# Antibody Fv design against Staphylothermus marinus riboflavin kinase

The target is riboflavin kinase from Staphylothermus marinus. The site spans its N-terminus, neighbouring strands and loops, and a largely helical C-terminal tail rich in acidic residues.

Target sequence: MPIKLKGKIVSGLGVGAKYVQLYRGVFNKYLGIDPYPGTLNIDIGQDFFIYTKKLKAKIIPPPRKGLGCVLAYPGILMGIKIYVIKPCITNHGRNILEIISDKNLRKTLNLKDNDIVEIIIYDEEDYSYI

Starting Fv: VH: QVQLQESGPGLVKPSETLSLTCTVSGFLGNNDIFHWVRQAPGKGLEWLGVIQLTGRPRYNTPFTSRLTISVDTSKNQFSLKLSSVTAADTAVYYCARSEFGALDHWGQGTLVTVSS VL: EIVLTQSPDFQSVTPKEKVTITCRASQSVYSTLHWYQQKPDQSPKLLIKHASILESGIPSRFSGSGSGTDFTLTINSLEAEDAATYYCQQALSGVPTFGQGTKLEIK

Structure prediction before any mutation:
């Protein structure tokens, strides 16, 4: 079953764009998107790990030696294809989801900090049939 | 623009296997998802199954023992085989494409009658 | 299995009237609900996707609303060509189900 999450849009730390650019090739190869260089960050108020136990992520290998792999959870935000991305090696206590898309989500959806949004996150296996 | 066309025999004898092919023309994206849906005369729509281009199908539960869906990417075709048919399998059979669960392209449909 | 129940099963309607058709899901499908129009001897045609998004080429008199379990298709000013059977459909986990259909006739 897919999971609906509600969250508040927050500002990132400014490193999301560089991270997405560094991984652009593997995101294109394994997710089939050319990502907008940046992340939309949402605060869901609880650790995302609670949900990841029941979801199969797409595992994105590192683009080169010395970099980490990424877990990608497919989803939909207001009718637009998204991925929630997460480092394969991670600490607990992360309430902030980092979202990538082939679109500039803030501009396309007229989203601002503190707006409340809902996303639907799918198991990768189920998503491959939708 | 994607176009779909069903083909196959219009008459099938009871206990035999119904076999249909959907031919897809136009541009195929890597994320195309294809379905079979049927409609008995005067009845509603019944989903039969889905297949992705990797060739992994999913079936509606009542049909899991009789239904096979497959894809041949070299011919841009996907197929339906329904074994051990009865009069209850008489229907118009549609193939369709979906995006995020919405079936946005449909074939014209083909009537299959199960009769002696 | 997620069962979709439409209301009404049948409605006789007058042109230029506002028509509403409802679809109730046996469990929440969030906003993953789609509406189709099927005219006699034709394939179904997608009208509304994801509860409220109008498909390209569909007249603006059609609209959809709802989320969770209760959904509505609205035809704001009915035209004679809108006589058809209407279906709702969900595919929340990649296993579609359809409502039983609502037939609209002009009279």
């Amino acid at each position: 079953m897919p999971i609906k999450l509600k969250g508040k849009i927050v500002s990132g730390l400014g490193v999301g764009a560089k991270y997405v650019q560094l991984y652009r090739g593997v995101f294109n190869k394994y997710l089939g998107i050319d990502p907008y260089p940046g992340t939309l960050n949402i605060d869901i108020g609880q650790d995302f790990f609670i949900y990841t136990k029941k979801l199969k992520a797409k595992i994105i290998p590192p683009p080169r030696k010395g970099l980490g792999c990424v877990l990608a959870y497919p989803g939909i935000l207001m009718g637009i294809k998204i991925y929630v991305i997460k480092p394969c090696i991670t600490n607990h206590g992360r309430n902030i989801l980092e979202i990538i898309s082939d679109k500039n989500l803030r501009k396309t959806l007229n989203l601002k900090d503190n707006d409340i949004v809902e996303i639907i996150i799918y198991d990768e296996e189920d998503y491959s049939y939708i | 623009q994607v176009q779909l066309q069903e083909s196959g025999p219009g008459l099938v004898k009871p206990s035999e296997t119904l076999s249909l092919t959907c031919t897809v023309s136009g541009f195929l994206g890597n994320n195309d998802i294809f379905h079979w849906v049927r409609q008995a005369p005067g009845k509603g729509l019944e989903w039969l199954g889905v297949i992705q281009l990797t060739g992994r199908p999913r079936y509606n539960t009542p049909f899991t023992s009789r239904l096979t869906i497959s894809v041949d990417t070299s011919k841009n075709q996907f197929s339906l085989k329904l074994s051990s048919v009865t009069a209850a399998d008489t229907a118009v059979y549609y193939c369709a494409r979906s995006e995020f669960g919405a079936l946005d392209h449909w074939g014209q449909g083909t009537l299959v009658t199960v009769s002696s | 299995e997620i069962v979709l129940t439409q209301s009404p099963d049948f409605q006789s309607v007058t042109p230029k009237e506002k028509v509403t058709i409802t679809c109730r899901a046996s469990q929440s499908v969030y906003s993953t609900l789609h509406w189709y129009q099927q005219k006699p001897d034709q394939s179904p045609k997608l009208l509304i996707k994801h509860a409220s998004i109008l498909e390209s080429g569909i007249p603006s008199r059609f609209s959809g609303s709802g989320s969770g379990t209760d959904f509505t298709l609205t035809i704001n000013s009915l035209e004679a060509e809108d006589a058809a059977t209407y279906y709702c459909q969900q595919a929340l986990s990649g296993v579609p189900t359809f409502g039983q259909g609502t037939k609209l006739e002009i009279k």

All structures and binding effects here are computed, and none is measured. Binder residues carry HC (heavy chain) or LC (light chain), and residues without a prefix belong to the target. Numbering is sequential along each chain.

In the starting model, HC Ile33, HC Val50, HC Gln52 and HC Arg58 surround Tyr129. HC Arg56 and HC Arg58 form salt bridges with Glu125 and Asp126, respectively. HC Phe100 lies against Ile76, Lys81 and Tyr127, while LC Tyr30 and LC Leu92 meet the N-terminus. Each mutant is built on and compared with the template, the best design so far.

## 1. HC Q52K, HC R56K, LC G94P

The predicted effect of these replacements on binding is about neutral. In CDR-H2, HC Lys52 adds a hydrogen bond to Ser128, and HC Lys56 preserves the arginine's salt bridge to Glu125. In CDR-L3, LC Pro94 reaches Asp126, whereas glycine only grazed the tail. The added contacts bring no net gain, and the template stays.

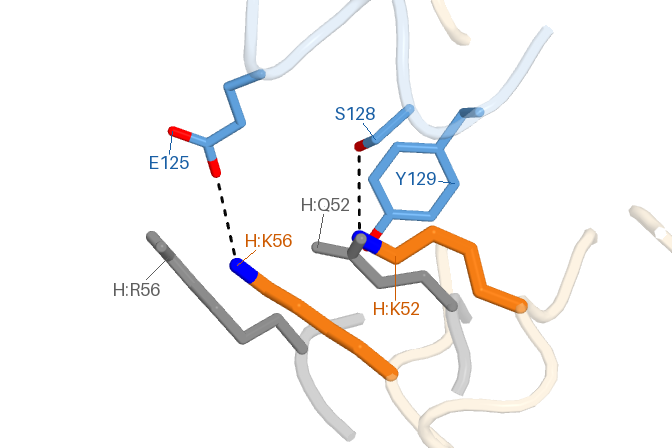
HC R56K and HC Q52K beside Glu125, Ser128 and Tyr129, with old side chains gray, new ones orange and target residues blue. Dashes in these pictures mark polar contacts in a single prediction; the text follows the consensus of the predictions, so the two can differ.

## 2. HC I33N, HC Q52K, HC F100I, LC S93T

The computed binding call is a large improvement over the template. HC Asn33 in CDR-H1 keeps the Tyr129 contact and hydrogen-bonds to the backbone of Ser128 and Ile130, which an isoleucine side chain cannot do. HC Lys52 again bonds to Ser128. In CDR-H3, HC Ile100 retains Ile76 and Lys81 and trades Tyr127 for Ile80, perhaps fitting this largely aliphatic patch better than a ring. LC Thr93 settles against Pro2. No replacement can be credited alone, and all four enter the new template.

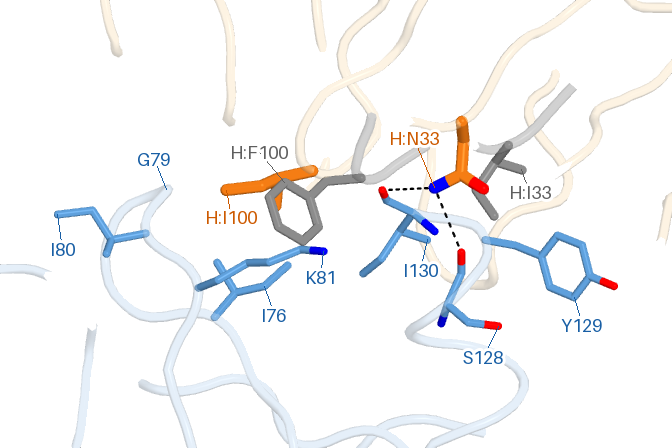
HC F100I and HC I33N with Ile76, Ile80, Lys81 and Ser128 to Ile130.

## 3. LC Y30D, LC H50W, LC G94V

This mutant's predicted affinity sinks below the template's. In CDR-L1, LC Asp30 loses the tyrosine's hydrogen bond to the Pro2 backbone and brings a negative charge near Glu118, a plausible source of repulsion. LC Trp50 adds contact with Ile76 and LC Val94 with Asp126 and Tyr129, apparently without compensating.

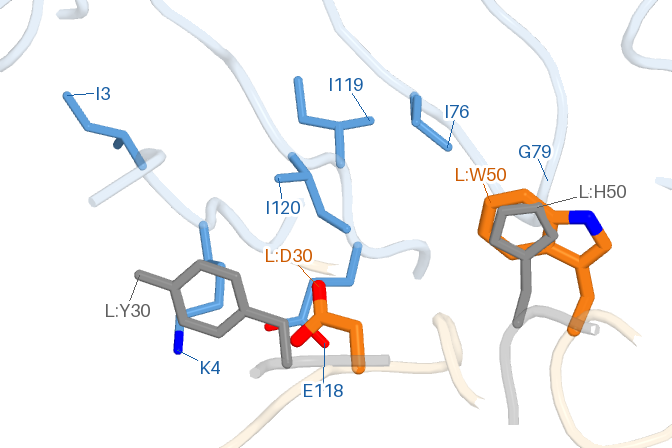
LC Y30D and LC H50W with Lys4, Ile76, Gly79, Glu118 and Ile120.

## 4. HC V50F, HC K52Q, LC H50N, LC G94V

Under these replacements, interaction with the target is expected to be strongly disfavoured. HC Gln52 bonds to the Ser128 backbone but lacks the lysine's packing there, and its charge. HC Phe50 still meets Tyr129 while HC Asn33 stops packing against it, which suggests crowding. In CDR-L2, LC Asn50 keeps little of the histidine's contact with Gly79.

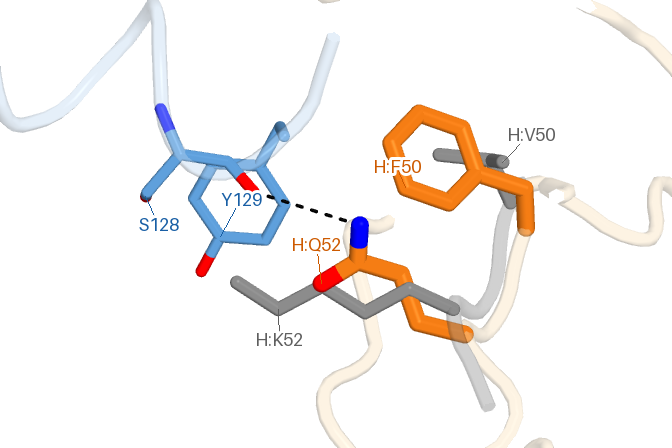
HC K52Q and HC V50F near Ser128 and Tyr129, with the old binder overlaid on the new pose.

## 5. HC N30S, LC T32S, LC I53T

The predicted effect is that binding gets weaker. HC position 30 has no stable contact either way, LC Ser32 skims Ile120 and Tyr122 as threonine did, and LC Thr53 loses a faint touch on Met78 and Gly79. These contacts explain little, though the hydrogen bonds around Ser128 also rearrange.

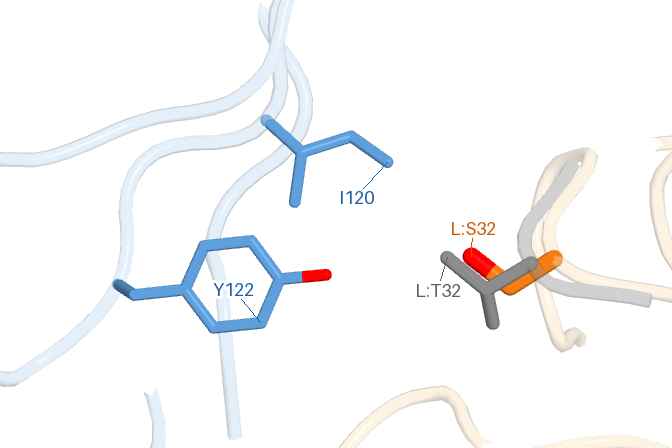
LC T32S beside Ile120 and Tyr122.

## 6. HC N31Y, HC P57F, HC R58Y

With these replacements, the target is expected to find the Fv an essentially unchanged partner. HC Tyr31 extends to the target's Gly32 and Ile33, while HC Phe57 remains marginal. HC Tyr58 keeps Tyr129 but, being uncharged, loses the Asp126 salt bridge. Gains and losses may cancel, and nothing is carried forward.

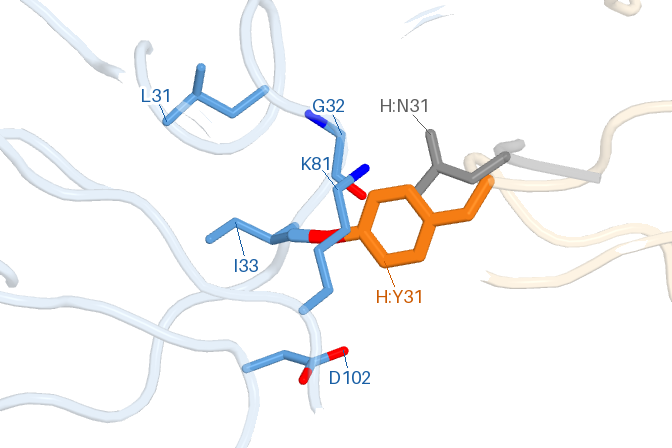
HC N31Y with target Gly32, Ile33 and Lys81.

## 7. HC K52Q, HC I100F, LC Y30S

Judged against the template, the computed effect on binding is a large reduction. The mutant replaces side chains that held Ser128, the Ile76 patch and the N-terminus. It yields no reliable pose, so new contacts cannot be read or the loss assigned.

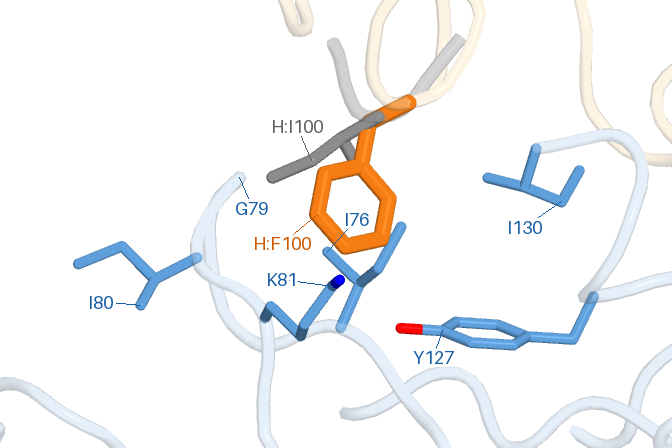
HC I100F with Ile76, Ile80, Lys81 and Tyr127.

## 8. HC N31T, HC N33Q, HC R58G, LC H50Y

The modelled binding call is much weakened. HC Gly58 gives up the Asp126 salt bridge and most of the Tyr129 contact. The longer HC Gln33 shifts toward Tyr127 and Ile130, and HC Val50 and HC Lys52 also leave Tyr129. HC Thr31 bonds to Lys81 and LC Tyr50 reaches Ile76, but disruption around Tyr129 probably outweighs them.

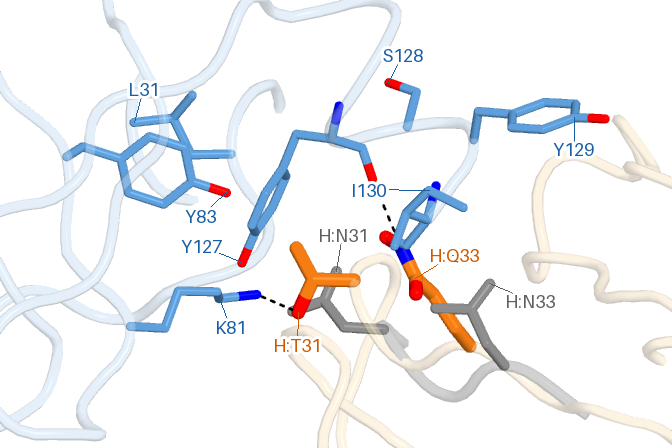
HC N33Q and HC N31T with Lys81 and Tyr127 to Ile130.

## 9. HC L53V, HC E99D, LC Y30T

Predicted affinity falls below that of the template. Neither HC position holds the target before or after. LC Thr30 lies against Lys4, Glu118 and Ile120 but lacks the tyrosine's reach to Pro2 and Ile3. HC contacts with Ser128, Tyr129 and Ile76 also lapse, so the cause need not be local.

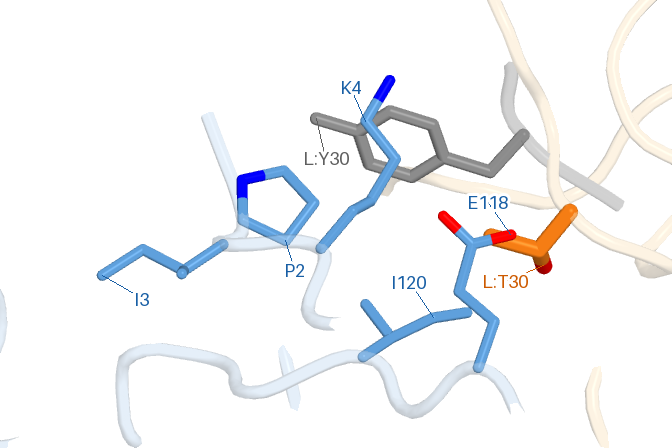
LC Y30T among Pro2, Ile3, Lys4, Glu118 and Ile120.

## 10. HC V50I, HC I100L, HC G101Y, LC A91F

In this mutant, the modelled interaction is largely unaffected. HC Ile50 keeps Tyr129 and HC Leu100 keeps Ile76 and Lys81, as suits conservative aliphatic swaps. The larger HC Tyr101 and LC Phe91 reach the tail and Ile76, respectively, but HC Asn33 loses its hold on the tail, possibly offsetting them. The template stands.

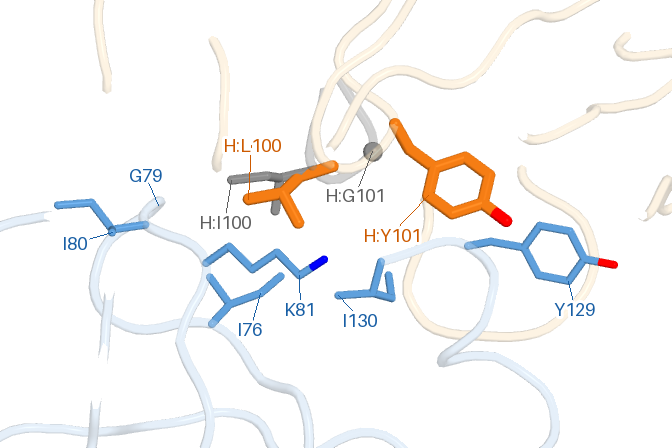
HC I100L and HC G101Y with Ile76, Lys81, Tyr129 and Ile130.

## 11. HC S98W, LC H50T, LC L92Y

Binding is predicted to get far weaker. In the template, LC Leu92 touches Pro2 and bonds through its backbone to Tyr122, LC His50 rests on Gly79, and HC Ser98 has no lasting contact. Added bulk might distort the CDR3 loops, but the mutant's placement is too uncertain to tell.

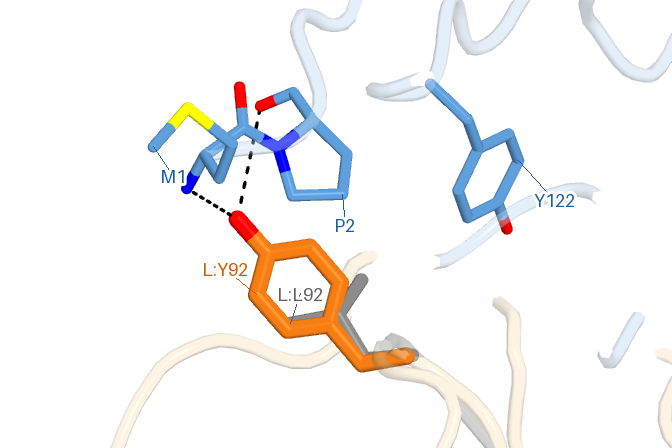
LC L92Y near Met1, Pro2 and Tyr122.

## 12. HC I100F, HC A102Y, LC Y30T

With these built in, the Fv is modelled as a much looser partner. HC Phe100 adds Gly79 and Ile130 to the isoleucine's contacts, yet the hydrogen bonds from HC Asn33 and HC Lys52 shift, so the ring may displace the tail. HC Tyr102 stays off the target, and LC Thr30 again loses Pro2. Broader contact need not mean a better fit.

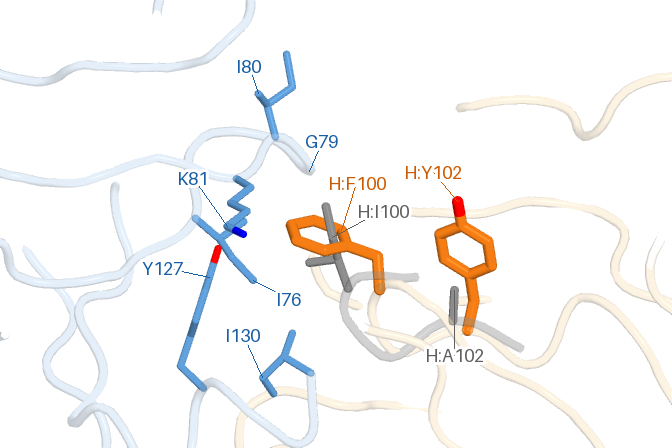
HC I100F and HC A102Y with Ile76, Gly79, Ile80, Lys81 and Ile130.

## 13. LC Y30S, LC S52N, LC P96I

The predicted effect on binding is an improvement. LC Ser30 exchanges the Pro2 hydrogen bond for one to Glu118, whose carboxylate suits a hydroxyl donor, and HC Arg56 gains a salt bridge to Glu125. LC positions 52 and 96 remain out of steady contact, so any contribution is presumably indirect. All three replacements join the template. Mutant 7 also carried LC Y30S, which points to its HC reversions as the likelier problem.

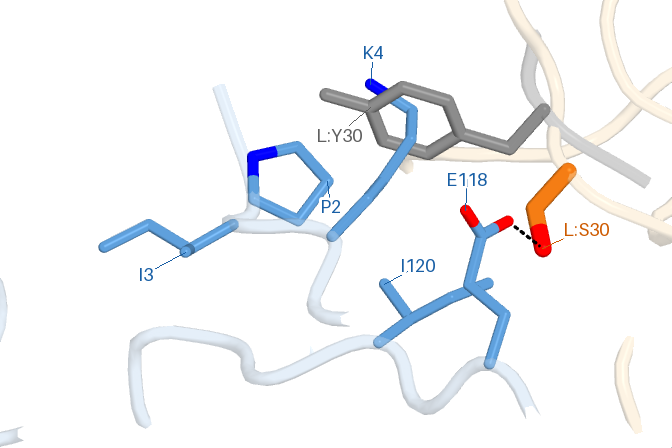
LC Y30S with Pro2, Lys4, Glu118 and Ile120.

## 14. HC K52R, HC P57A, LC T32P

The computed call is weakened binding. HC Arg52 reproduces the lysine's contacts, HC Ala57 stays peripheral, and LC Pro32 moves onto Ile120. HC Arg56, however, loses its backbone hydrogen bond to Tyr129. Removing and adding prolines may reshape the loops, though no replacement is isolated.

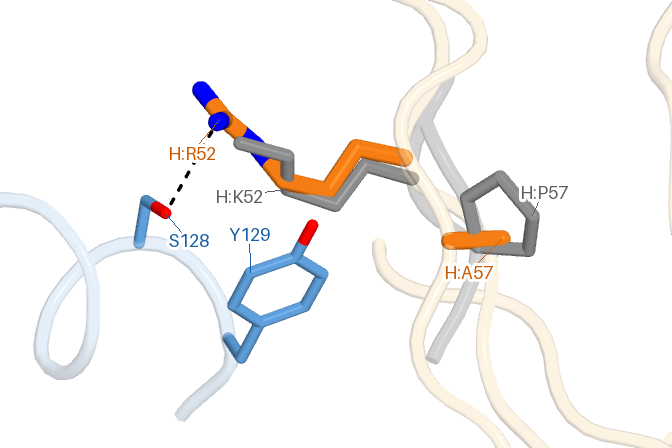
HC K52R and HC P57A beside Ser128 and Tyr129.

## 15. HC R56K, LC S30V, LC G94P

This mutant's predicted affinity rises above the template's. LC Val30 drops the Glu118 hydrogen bond and nestles among Lys4, Glu118 and Ile120, plausibly against their aliphatic portions. LC Pro94 meets Asp126 and Tyr129 and may stiffen its loop. HC Lys56 keeps the backbone bond to Tyr129 but loses the Glu125 salt bridge. All three are carried forward. The level mutant 1 shared HC R56K and LC G94P, so the valine or the changed background may account for the gain.

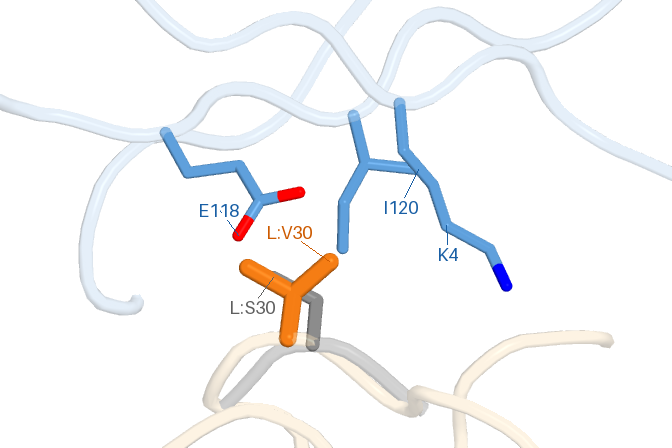
LC S30V among Lys4, Glu118 and Ile120.

## 16. HC N33I, HC K56R, LC P94G, LC I96P

Under these four reversions, interaction is expected to be about unaffected. HC Ile33 exchanges a hydrogen bond to the Tyr129 backbone for contact with Ile130, and HC Arg56 keeps its backbone bond. LC Gly94 withdraws from the tail, while LC Pro96 stays clear of the target. The removed side chains seem dispensable as a group, but the template is retained.

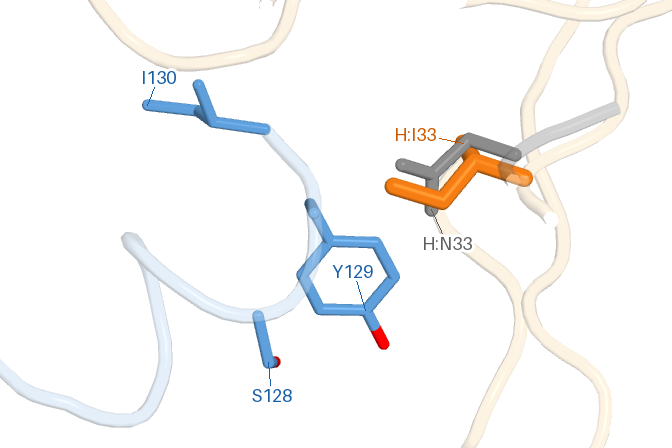
HC N33I beside Ser128, Tyr129 and Ile130.

## 17. LC Q27M, LC V30Y, LC T32F

The modelled effect is that binding gets much weaker. LC Met27 only brushes Met1, LC Tyr30 loses Glu118 without recovering its earlier Pro2 bond, and LC Phe32 reaches Ile76 and Ile120. Paired rings in CDR-L1 may shift the Fv, since HC Val50 leaves Tyr129 and HC Lys52 loses its Ser128 bond.

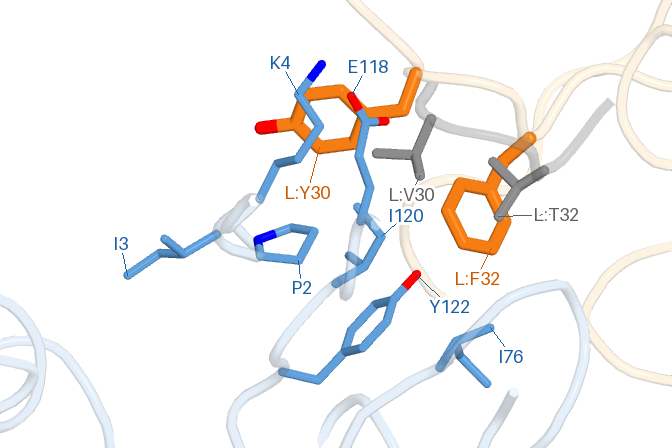
LC V30Y and LC T32F with Lys4, Ile76, Glu118 and Ile120.

## 18. LC A91W, LC L92Y, LC T93W, LC P94F

With this aromatic CDR-L3, the target is predicted to find the Fv a slightly looser partner. LC Trp91 meets Tyr129 and Ile130, LC Tyr92 preserves the leucine's contacts, and LC Trp93 adds a hydrogen bond to Asp126. LC Phe94 loses the proline's contacts and HC Arg58 its Glu125 salt bridge, perhaps tipping the balance.

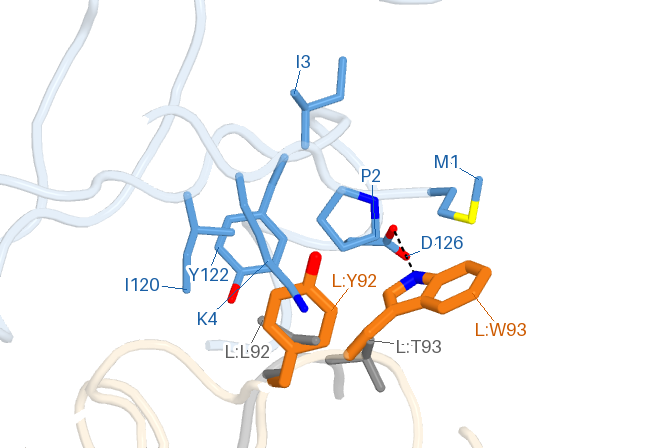
LC L92Y and LC T93W with Met1, Pro2, Lys4, Tyr122 and Asp126.

## Final design

Mutant 15 is the overall best, with predicted binding far better than the start. It carries HC I33N, Q52K, R56K and F100I, and LC Y30V, S52N, S93T, G94P and P96I.

Final Fv: VH: QVQLQESGPGLVKPSETLSLTCTVSGFLGNNDNFHWVRQAPGKGLEWLGVIKLTGKPRYNTPFTSRLTISVDTSKNQFSLKLSSVTAADTAVYYCARSEIGALDHWGQGTLVTVSS VL: EIVLTQSPDFQSVTPKEKVTITCRASQSVVSTLHWYQQKPDQSPKLLIKHANILESGIPSRFSGSGSGTDFTLTINSLEAEDAATYYCQQALTPVITFGQGTKLEIK

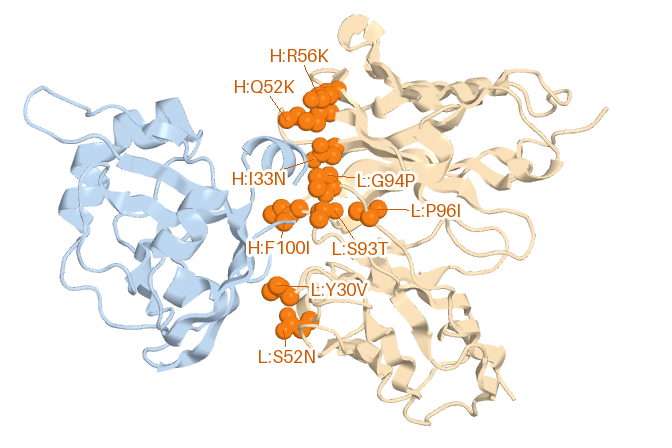
The final complex, with the target pale blue, the binder pale orange and side chains that differ from the start as orange spheres.

## What this target wants

The predictions favour enclosing Tyr129 and meeting the acidic tail with positive charge. That means an aliphatic residue at HC 50, lysine at HC 52 bonding to Ser128, and arginine at HC 58 pairing with Glu125 and Asp126, although tyrosine at HC 58 is tolerated in one combination. Near Gly79 and Lys81, they favour isoleucine or leucine at HC 100.

On the light-chain side, the best designs place valine or serine at LC 30, by Glu118 and Ile120. Small size alone is no guarantee, since the threonine mutants fare worse. LC Leu92 and LC Thr93 cover the N-terminus, and LC His50 rests on Gly79. HC 33, HC 56, LC 94 and LC 96 allow some latitude.

The predictions disfavour combinations with phenylalanine at HC 100, glutamine at HC 52, glycine at HC 58, an acid beside Glu118, or rings at both LC 30 and LC 32. Because every mutant combines replacements, these preferences are inferences. Across them, extra contacts tend not to help when the hold on Ser128 and Tyr129 slips.